# Minibinder replacements against a CZB domain-containing protein

The target was a CZB domain-containing protein from Sulfurimonadaceae.

Target sequence: MIEFENRMQKLQMNSSKIQEETTDVTYSTFAVLSKLDHLIFKANGYKTVFSEEVKGHFPNDNECRLGKWYFEGLGKEKFGTCASFSKMQTPHKEVHENIKKAVECVENGTCAQDAQNIMTYFNNAEKASSEVISILSKLIEEEKGTRHKK

Starting minibinder sequence: SIIEKSRAILRQMEQALDDLGRPPFNVEVLQRVHDRIVAAIEEHERRGGGDPEALFRLFQRMLAILVEGRDEAREILRRQ

Co-folded model of the target and the binder:
């Protein structure tokens, strides 16, 4: 009887550990894809300015994959109570707004004249992008802490 | 364990993605990498994935796509 109870306790501990690790790994897939989305968004911004021809799409923050996940998707449902969740909206919006400001020079014909402002917009977008990625990593740790508390 | 192997793949993916994210960007390479990653995730979902072995295979595929993209972008830059 004692041996059976010991084996059941070990199985329960192993199952919980595997489930926790699987959850962490699954979220990381979304983080990789979100990072890629915003790399492409920034790269299209640079290409648009340097070519002086619109390349790609420049949606608002609520229209991209991360934005949909944040406002309407599983992100809000799963992480909405995490302290860092509400902090992501501002830097995420800053990524989109700064790139959109930079690319306006193509329609206006002002890319050479506005070059210093455009470089400021690109730098702001890079800093904001780094903050979004930092917050995504914090959300994993915060949600993990919540699971341990029950 | 398969989960520990998956964490190791994730660390490698983070490095490859960081390498891809360094200017100068090659937007054509980045777009192909993105489309291949999306396709891999969609195929995983169609197969009813979610168990640890299916996730590990997905992560191996994603890493291969990122590394191939990084190496392609580096080769294009080297030739310029």

All structures and effects described here came from a structural model and are plausible predictions, untested by experiment.

## Helix 3 and the middle of the interface

The first mutant, Met62Tyr, changed a methionine in binder helix 3 that lay against target Thr29 and Val32. Predicted affinity decreased, and the starting design remained the current lead. The mutant could not be placed reliably on the target, so its contacts were unknown. A rigid aromatic ring may have fitted poorly where a flexible, nonpolar chain had been.

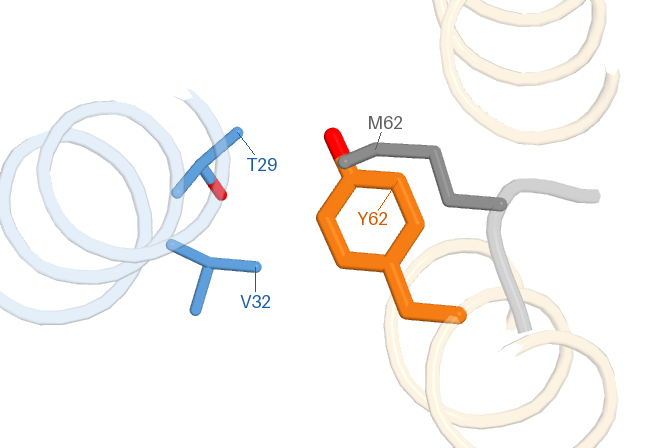
Met62Tyr is shown near target Thr29 and Val32, with the old side chain gray, the new one orange and target residues blue. These views use one predicted model apiece and draw its polar contacts as dashes; the text goes by what most predictions agree on, which may be fewer bonds.

Leu17Tyr/Val38Tyr/Leu66Val altered all three binder helices. Leu17 had rested on target Val32, Lys35 and Leu36, while Val38 grazed target Leu33 and Arg65, and Leu66 grazed target Leu36. The modelled interaction became much weaker, with no dependable pose. The tyrosines might have crowded the interface, but no single replacement could be blamed.

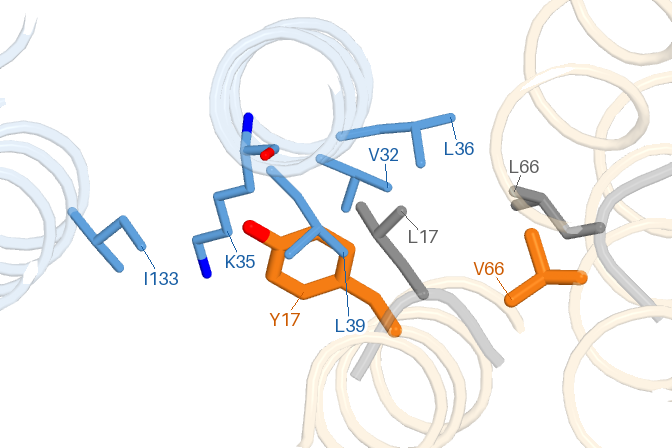
Leu17Tyr and Leu66Val appear with target Val32, Lys35, Leu36 and Leu39.

## Helix 1, the loop and their neighbors

In Arg7Gln/Gly21Ala/Phe25Ile, the helix 1 arginine had formed a salt bridge with target Asp24 and sat near the like charge of target Lys144. Binder Gly21 had brushed target Leu39, and the loop residue Phe25 had lain on target Ala43 and Tyr46. The calculation disfavored this combination. It gave no trustworthy placement, leaving the cause open.

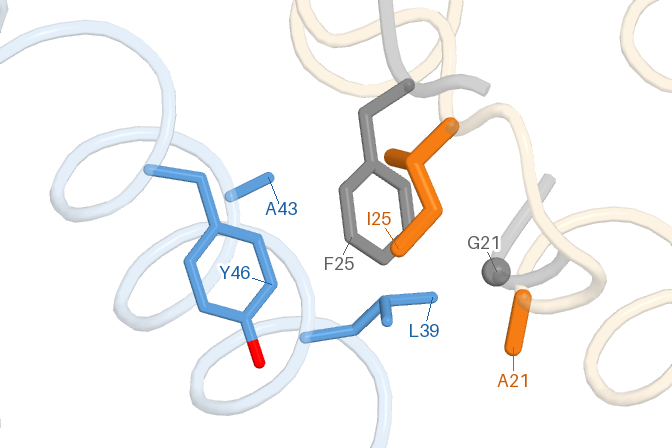
Phe25Ile and Gly21Ala are drawn beside target Leu39, Ala43 and Tyr46.

Val33Arg replaced a helix 2 valine in contact with target Leu36. The modelled interaction weakened, and the binding arrangement was uncertain. Arginine probably suited this spot poorly because burying a charge against a leucine strips away water without offering a polar partner.

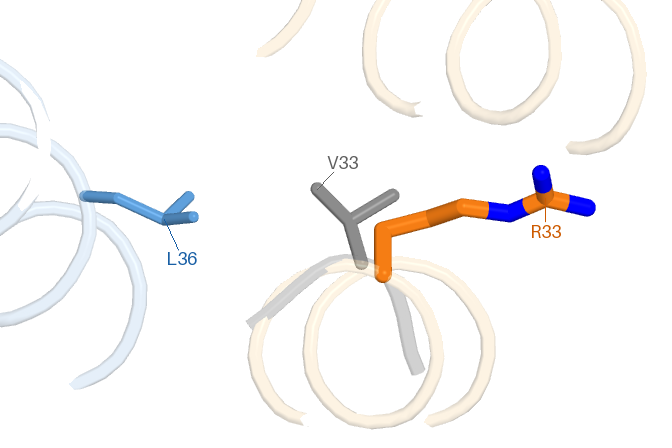
Val33Arg is shown with target Leu36.

Near the start of helix 1, Ile3His changed a residue that touched target Glu21 and Thr22. Predicted affinity was about the same, and the replacement was not kept. The histidine met only target Glu21, and binder Arg7 no longer lay close to target Lys144. Small effects may have cancelled, or this end of the helix may simply have been tolerant.

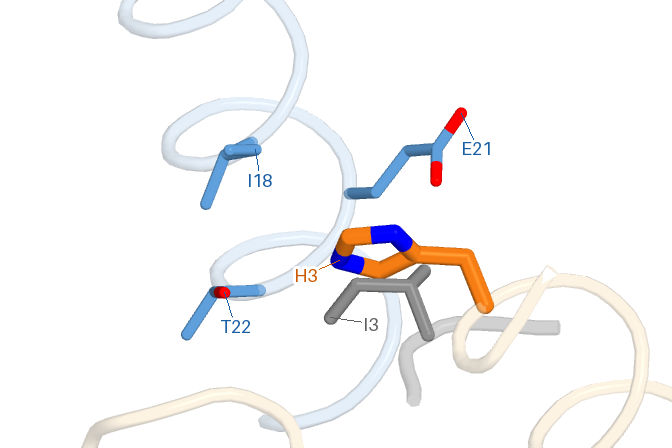
Ile3His appears alongside target Ile18, Glu21 and Thr22.

Arg7Glu/Gly21Ser/Met62Leu reversed the charge facing target Asp24, added a side chain near target Leu39 and shortened the residue on target Thr29 and Val32. Predicted affinity fell, and no reliable complex emerged. Repulsion between the new glutamate and target Asp24 was one possible cause, inseparable from the other replacements.

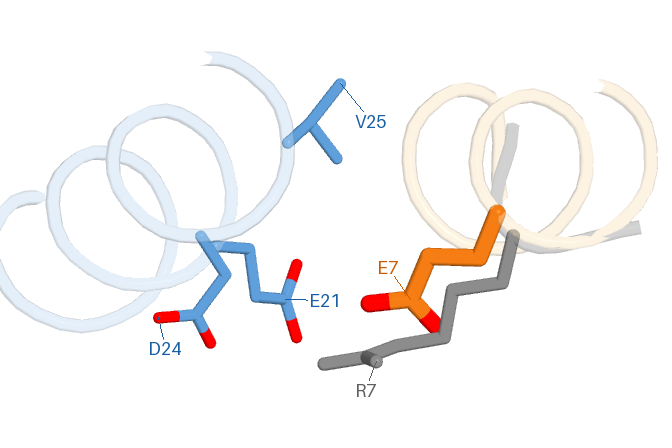
Arg7Glu is drawn with target Glu21, Asp24 and Val25.

## The nonpolar faces of helices 2 and 3

Val27Pro altered the beginning of helix 2, where the valine met target Ala43 and Lys47. It was disfavored by the calculation, which found no convincing pose. Proline is often tolerated at the start of a helix, so its ring may have been a poor substitute for valine's packing even if the helix survived.

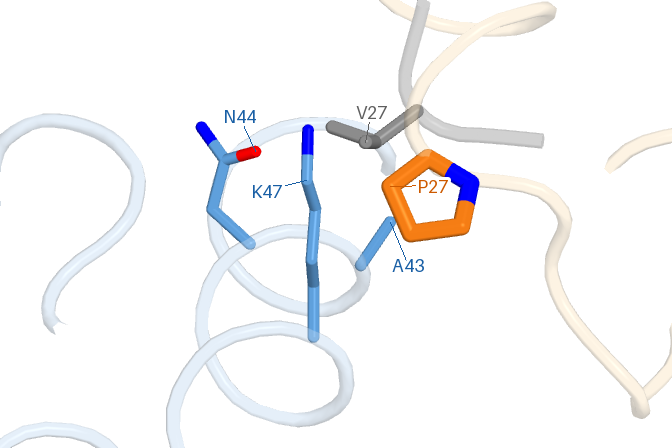
Val27Pro is shown near target Ala43, Asn44 and Lys47.

Met62Lys returned to the helix 3 contact with target Thr29 and Val32. Predicted affinity decreased sharply, and the new contacts could not be established. Lysine is flexible like methionine but ends in a charge. Together with the tyrosine result, this suggested a preference for a side chain both pliable and nonpolar.

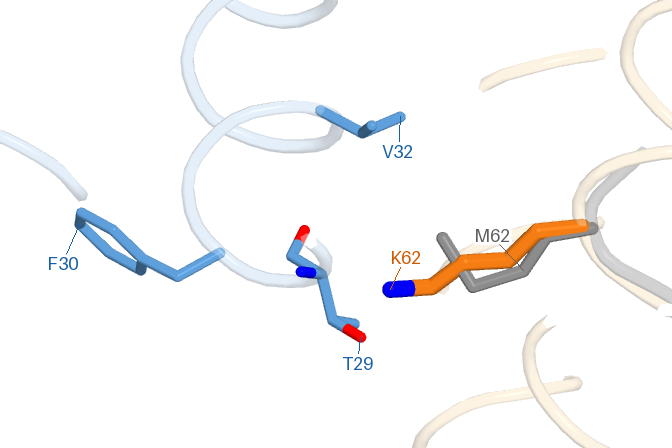
Met62Lys is laid onto the earlier design's pose, beside target Thr29, Phe30 and Val32.

Leu30His changed a helix 2 leucine that made only glancing contact with target Leu39, Ile40 and Ala43. The modelled interaction grew much weaker, and the binder had no well-defined placement. A polar ring was probably a poor match for this hydrophobic patch.

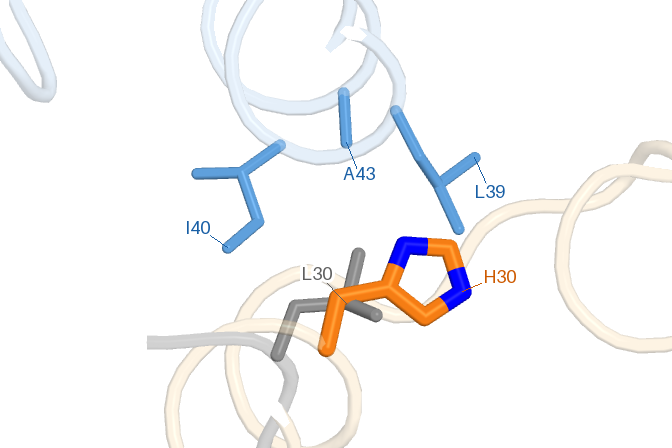
Leu30His appears with target Leu39, Ile40 and Ala43.

Leu30Ala cut the same leucine, facing the same patch, back to a methyl group. Predicted affinity decreased, again without a dependable structure. Since alanine added neither bulk nor polarity, the leucine's volume seemed to matter, either at the interface or within the binder.

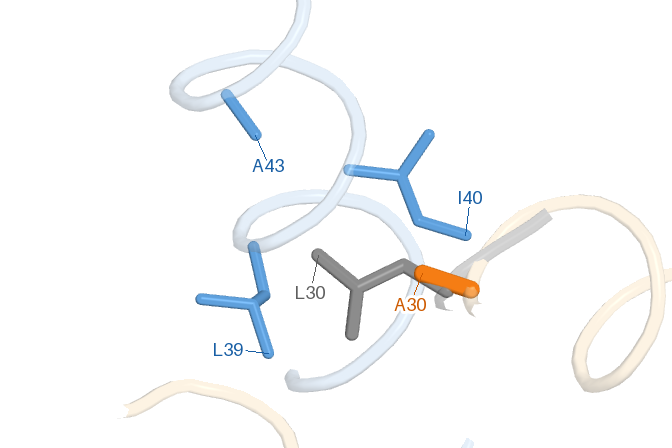
Leu30Ala is drawn against target Leu39, Ile40 and Ala43.

Leu30Glu put an acid where the leucine had skimmed target Leu39, Ile40 and Ala43. The calculation disfavored it and left the pose unresolved. A carboxylate would likely find no partner among those side chains. Across these mutants, a lightly touching residue had proved hard to replace.

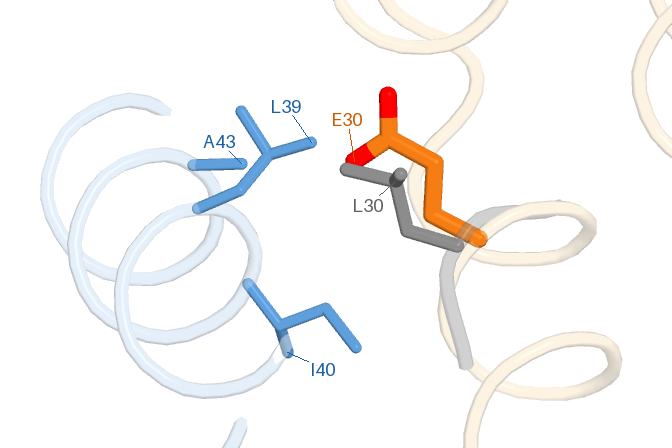
Leu30Glu is shown beside target Leu39, Ile40 and Ala43.

## Along helix 2 and into the loop

Ile3Val/Ile37Val/Ile41Tyr replaced three binder isoleucines. Ile3 had touched target Glu21 and Thr22; in helix 2, Ile37 had brushed target Leu33 and Leu36, and Ile41 had rested on target Thr29. The modelled interaction got stronger, and this mutant became the current lead.

Val3 retained target Glu21, Val37 settled against target Leu36, and Tyr41 spanned target Thr29 and Leu33. Binder Gln31 also reached target Ile40, although binder Glu28 lost its salt bridge to target Lys47 and binder His34 its hydrogen bond to target Arg65. Better packing along helix 2 may have outweighed those polar losses, but the credit belonged to the combination.

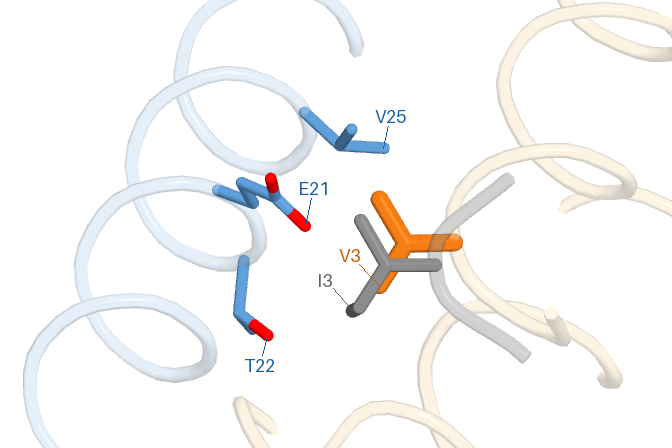
Ile3Val appears with target Glu21, Thr22 and Val25.

Phe25Ile was then made alone in the current lead, whose loop phenylalanine covered target Leu39, Ala43 and Tyr46. Predicted affinity increased, and the replacement was carried forward. The isoleucine only grazed target Leu39 and Ala43, but binder Leu30 now pressed on target Leu39 and Ile40, and binder Glu28 regained its salt bridge to target Lys47. Removing the ring may have let helix 2 seat more closely. The earlier disfavored mutant containing Phe25Ile had differed in both background and accompanying replacements, so it had been a poor guide to this one.

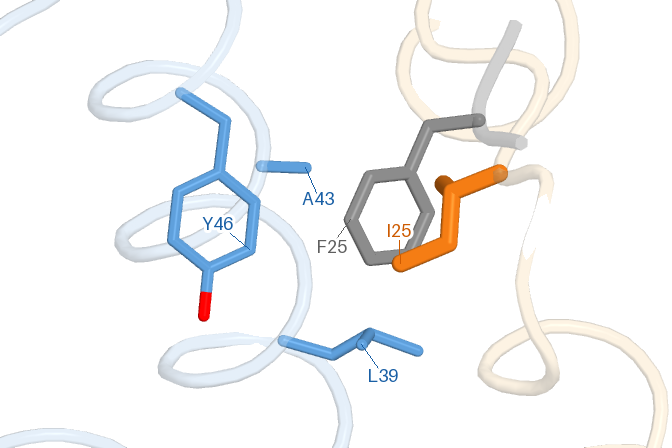
Phe25Ile is shown near target Leu39, Ala43 and Tyr46.

Arg7Lys/Val27Pro/Val38Arg changed the arginine near target Lys144, the valine on target Ala43 and Lys47, and the valine lightly touching target Leu33 and Arg65. The calculation strongly disfavored it and yielded no credible arrangement. The proline had already been unfavorable alone, and a new positive charge near target Arg65 might have added to the cost.

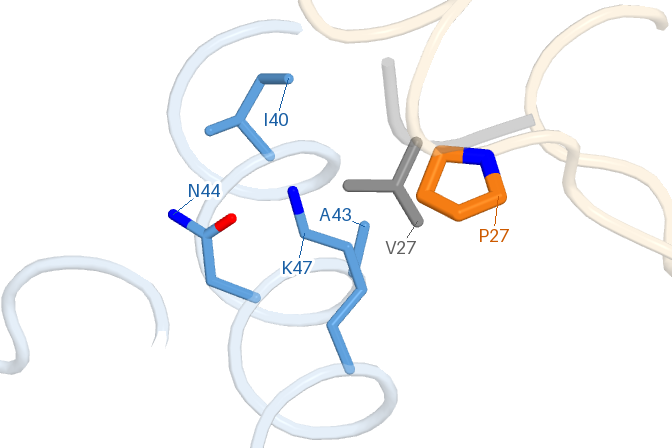
Val27Pro is drawn with target Ile40, Ala43, Asn44 and Lys47.

Val27Met/His34Asn/Tyr41Leu ran the length of helix 2. Val27 had met target Ala43 and Lys47, and Tyr41 target Thr29 and Leu33. Between them, His34 had lain against target Leu36 and Ile40 while hydrogen-bonding to target Asp37. A large drop in predicted affinity followed, with no reliable pose to inspect. Disturbing several anchors together was a plausible cause, though their separate importance remained unknown.

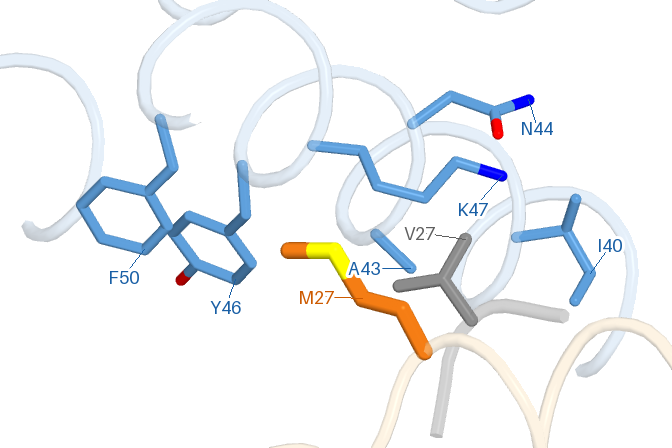
Val27Met appears among target Ala43, Asn44, Tyr46, Lys47 and Phe50.

## Helices 1 and 3 around target Val25

In Arg7His/Val38Ile/Leu55His, binder Arg7 had been near target Lys144, Val38 had skimmed target Leu33 and Arg65, and Leu55 in helix 3 had contacted target Thr22. The modelled interaction weakened. His7 made no consistent contact, and Ile38 only brushed target Leu33, Asp37 and Arg65. His55 lay on target Val25 and Thr26 and hydrogen-bonded to the latter. These contacts did not readily explain the decline, although a new hydrogen bond need not repay the cost of burying a polar group.

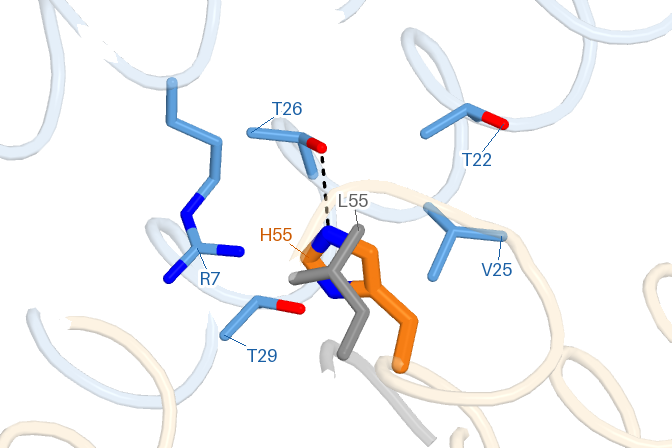
Leu55His is shown with target Thr22, Val25, Thr26 and Thr29.

Val3Ile/Leu17Ile/Phe56Leu changed the helix 1 valine on target Glu21, the leucine on target Lys35 and Leu36, and a helix 3 phenylalanine with no persistent target contact. Predicted affinity was essentially unchanged, so the current lead stayed. Both isoleucines kept their predecessors' partners and Leu56 still had none, while binder Met62 lost touch with target Thr29. These nonpolar exchanges appeared tolerable, at least together.

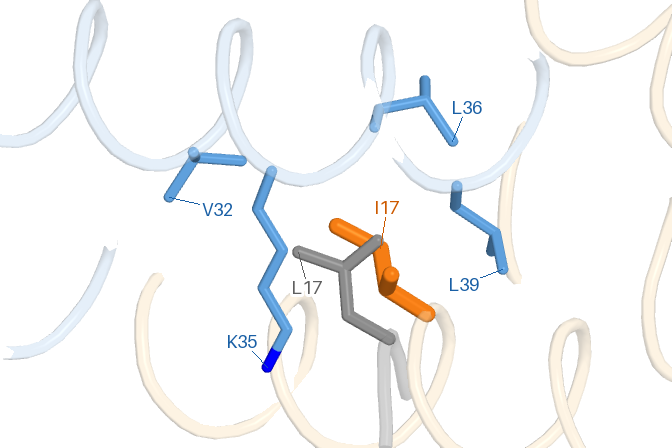
Leu17Ile is drawn beside target Val32, Lys35, Leu36 and Leu39.

Phe59Leu replaced a helix 3 ring that rested on target Val25 and Thr29. Predicted affinity increased greatly, making this mutant the current lead. The leucine kept only target Thr29, but binder Leu10 gained contact with target Val25, and binder Pro52 with target Thr22. As in the loop, a smaller hydrophobic side chain probably allowed other residues to approach the target.

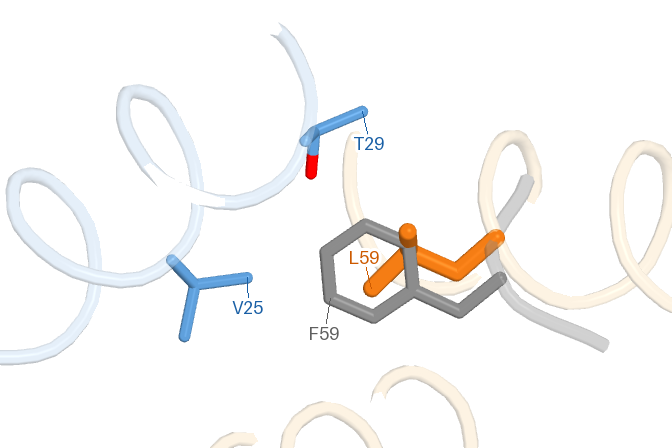
Phe59Leu appears with target Val25 and Thr29.

## The whole interface

The best design overall carried Ile3Val/Phe25Ile/Ile37Val/Ile41Tyr/Phe59Leu. Its modelled interaction was far stronger than that of the starting design, and its interface was predicted with confidence.

Final sequence: SIVEKSRAILRQMEQALDDLGRPPINVEVLQRVHDRVVAAYEEHERRGGGDPEALFRLLQRMLAILVEGRDEAREILRRQ

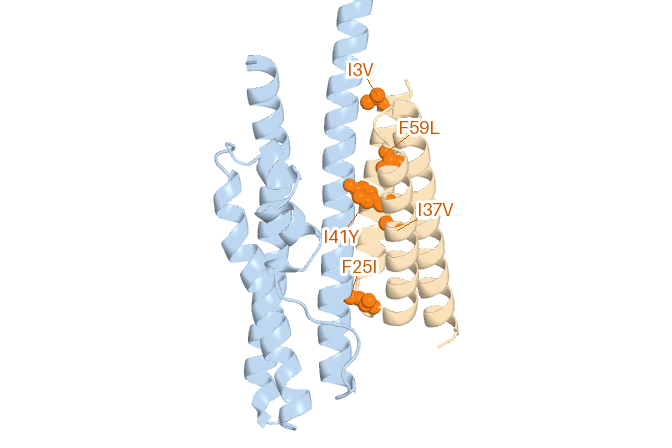
The final complex is shown with the target pale blue, the binder pale orange and the side chains that differ from the start as orange spheres.

The predictions favored a largely nonpolar binder face along the target's helical surface from Ile18 to Lys47. In helix 2, that meant Val27 on target Ala43 and Lys47, Leu30 on target Leu39 and Ile40, and, as part of one combination, Val37 on target Leu36 and Tyr41 across target Thr29 and Leu33. Binder Leu10 and Leu17 supplied aliphatic packing from helix 1, as did Pro52, Leu55, Leu59 and the flexible Met62 from helix 3. The favored design also paired binder His34 with target Asp37, and the binder's acidic Asp18 and Glu28 with target Lys35 and Lys47, though none of these polar links was tested alone.

At binder positions 25 and 59, the calculations preferred a medium aliphatic side chain to phenylalanine, even though it touched less of the target itself, while position 3 was permissive. They argued against a small, polar or charged residue at position 30, arginine at 33, lysine or tyrosine at 62, and proline at 27.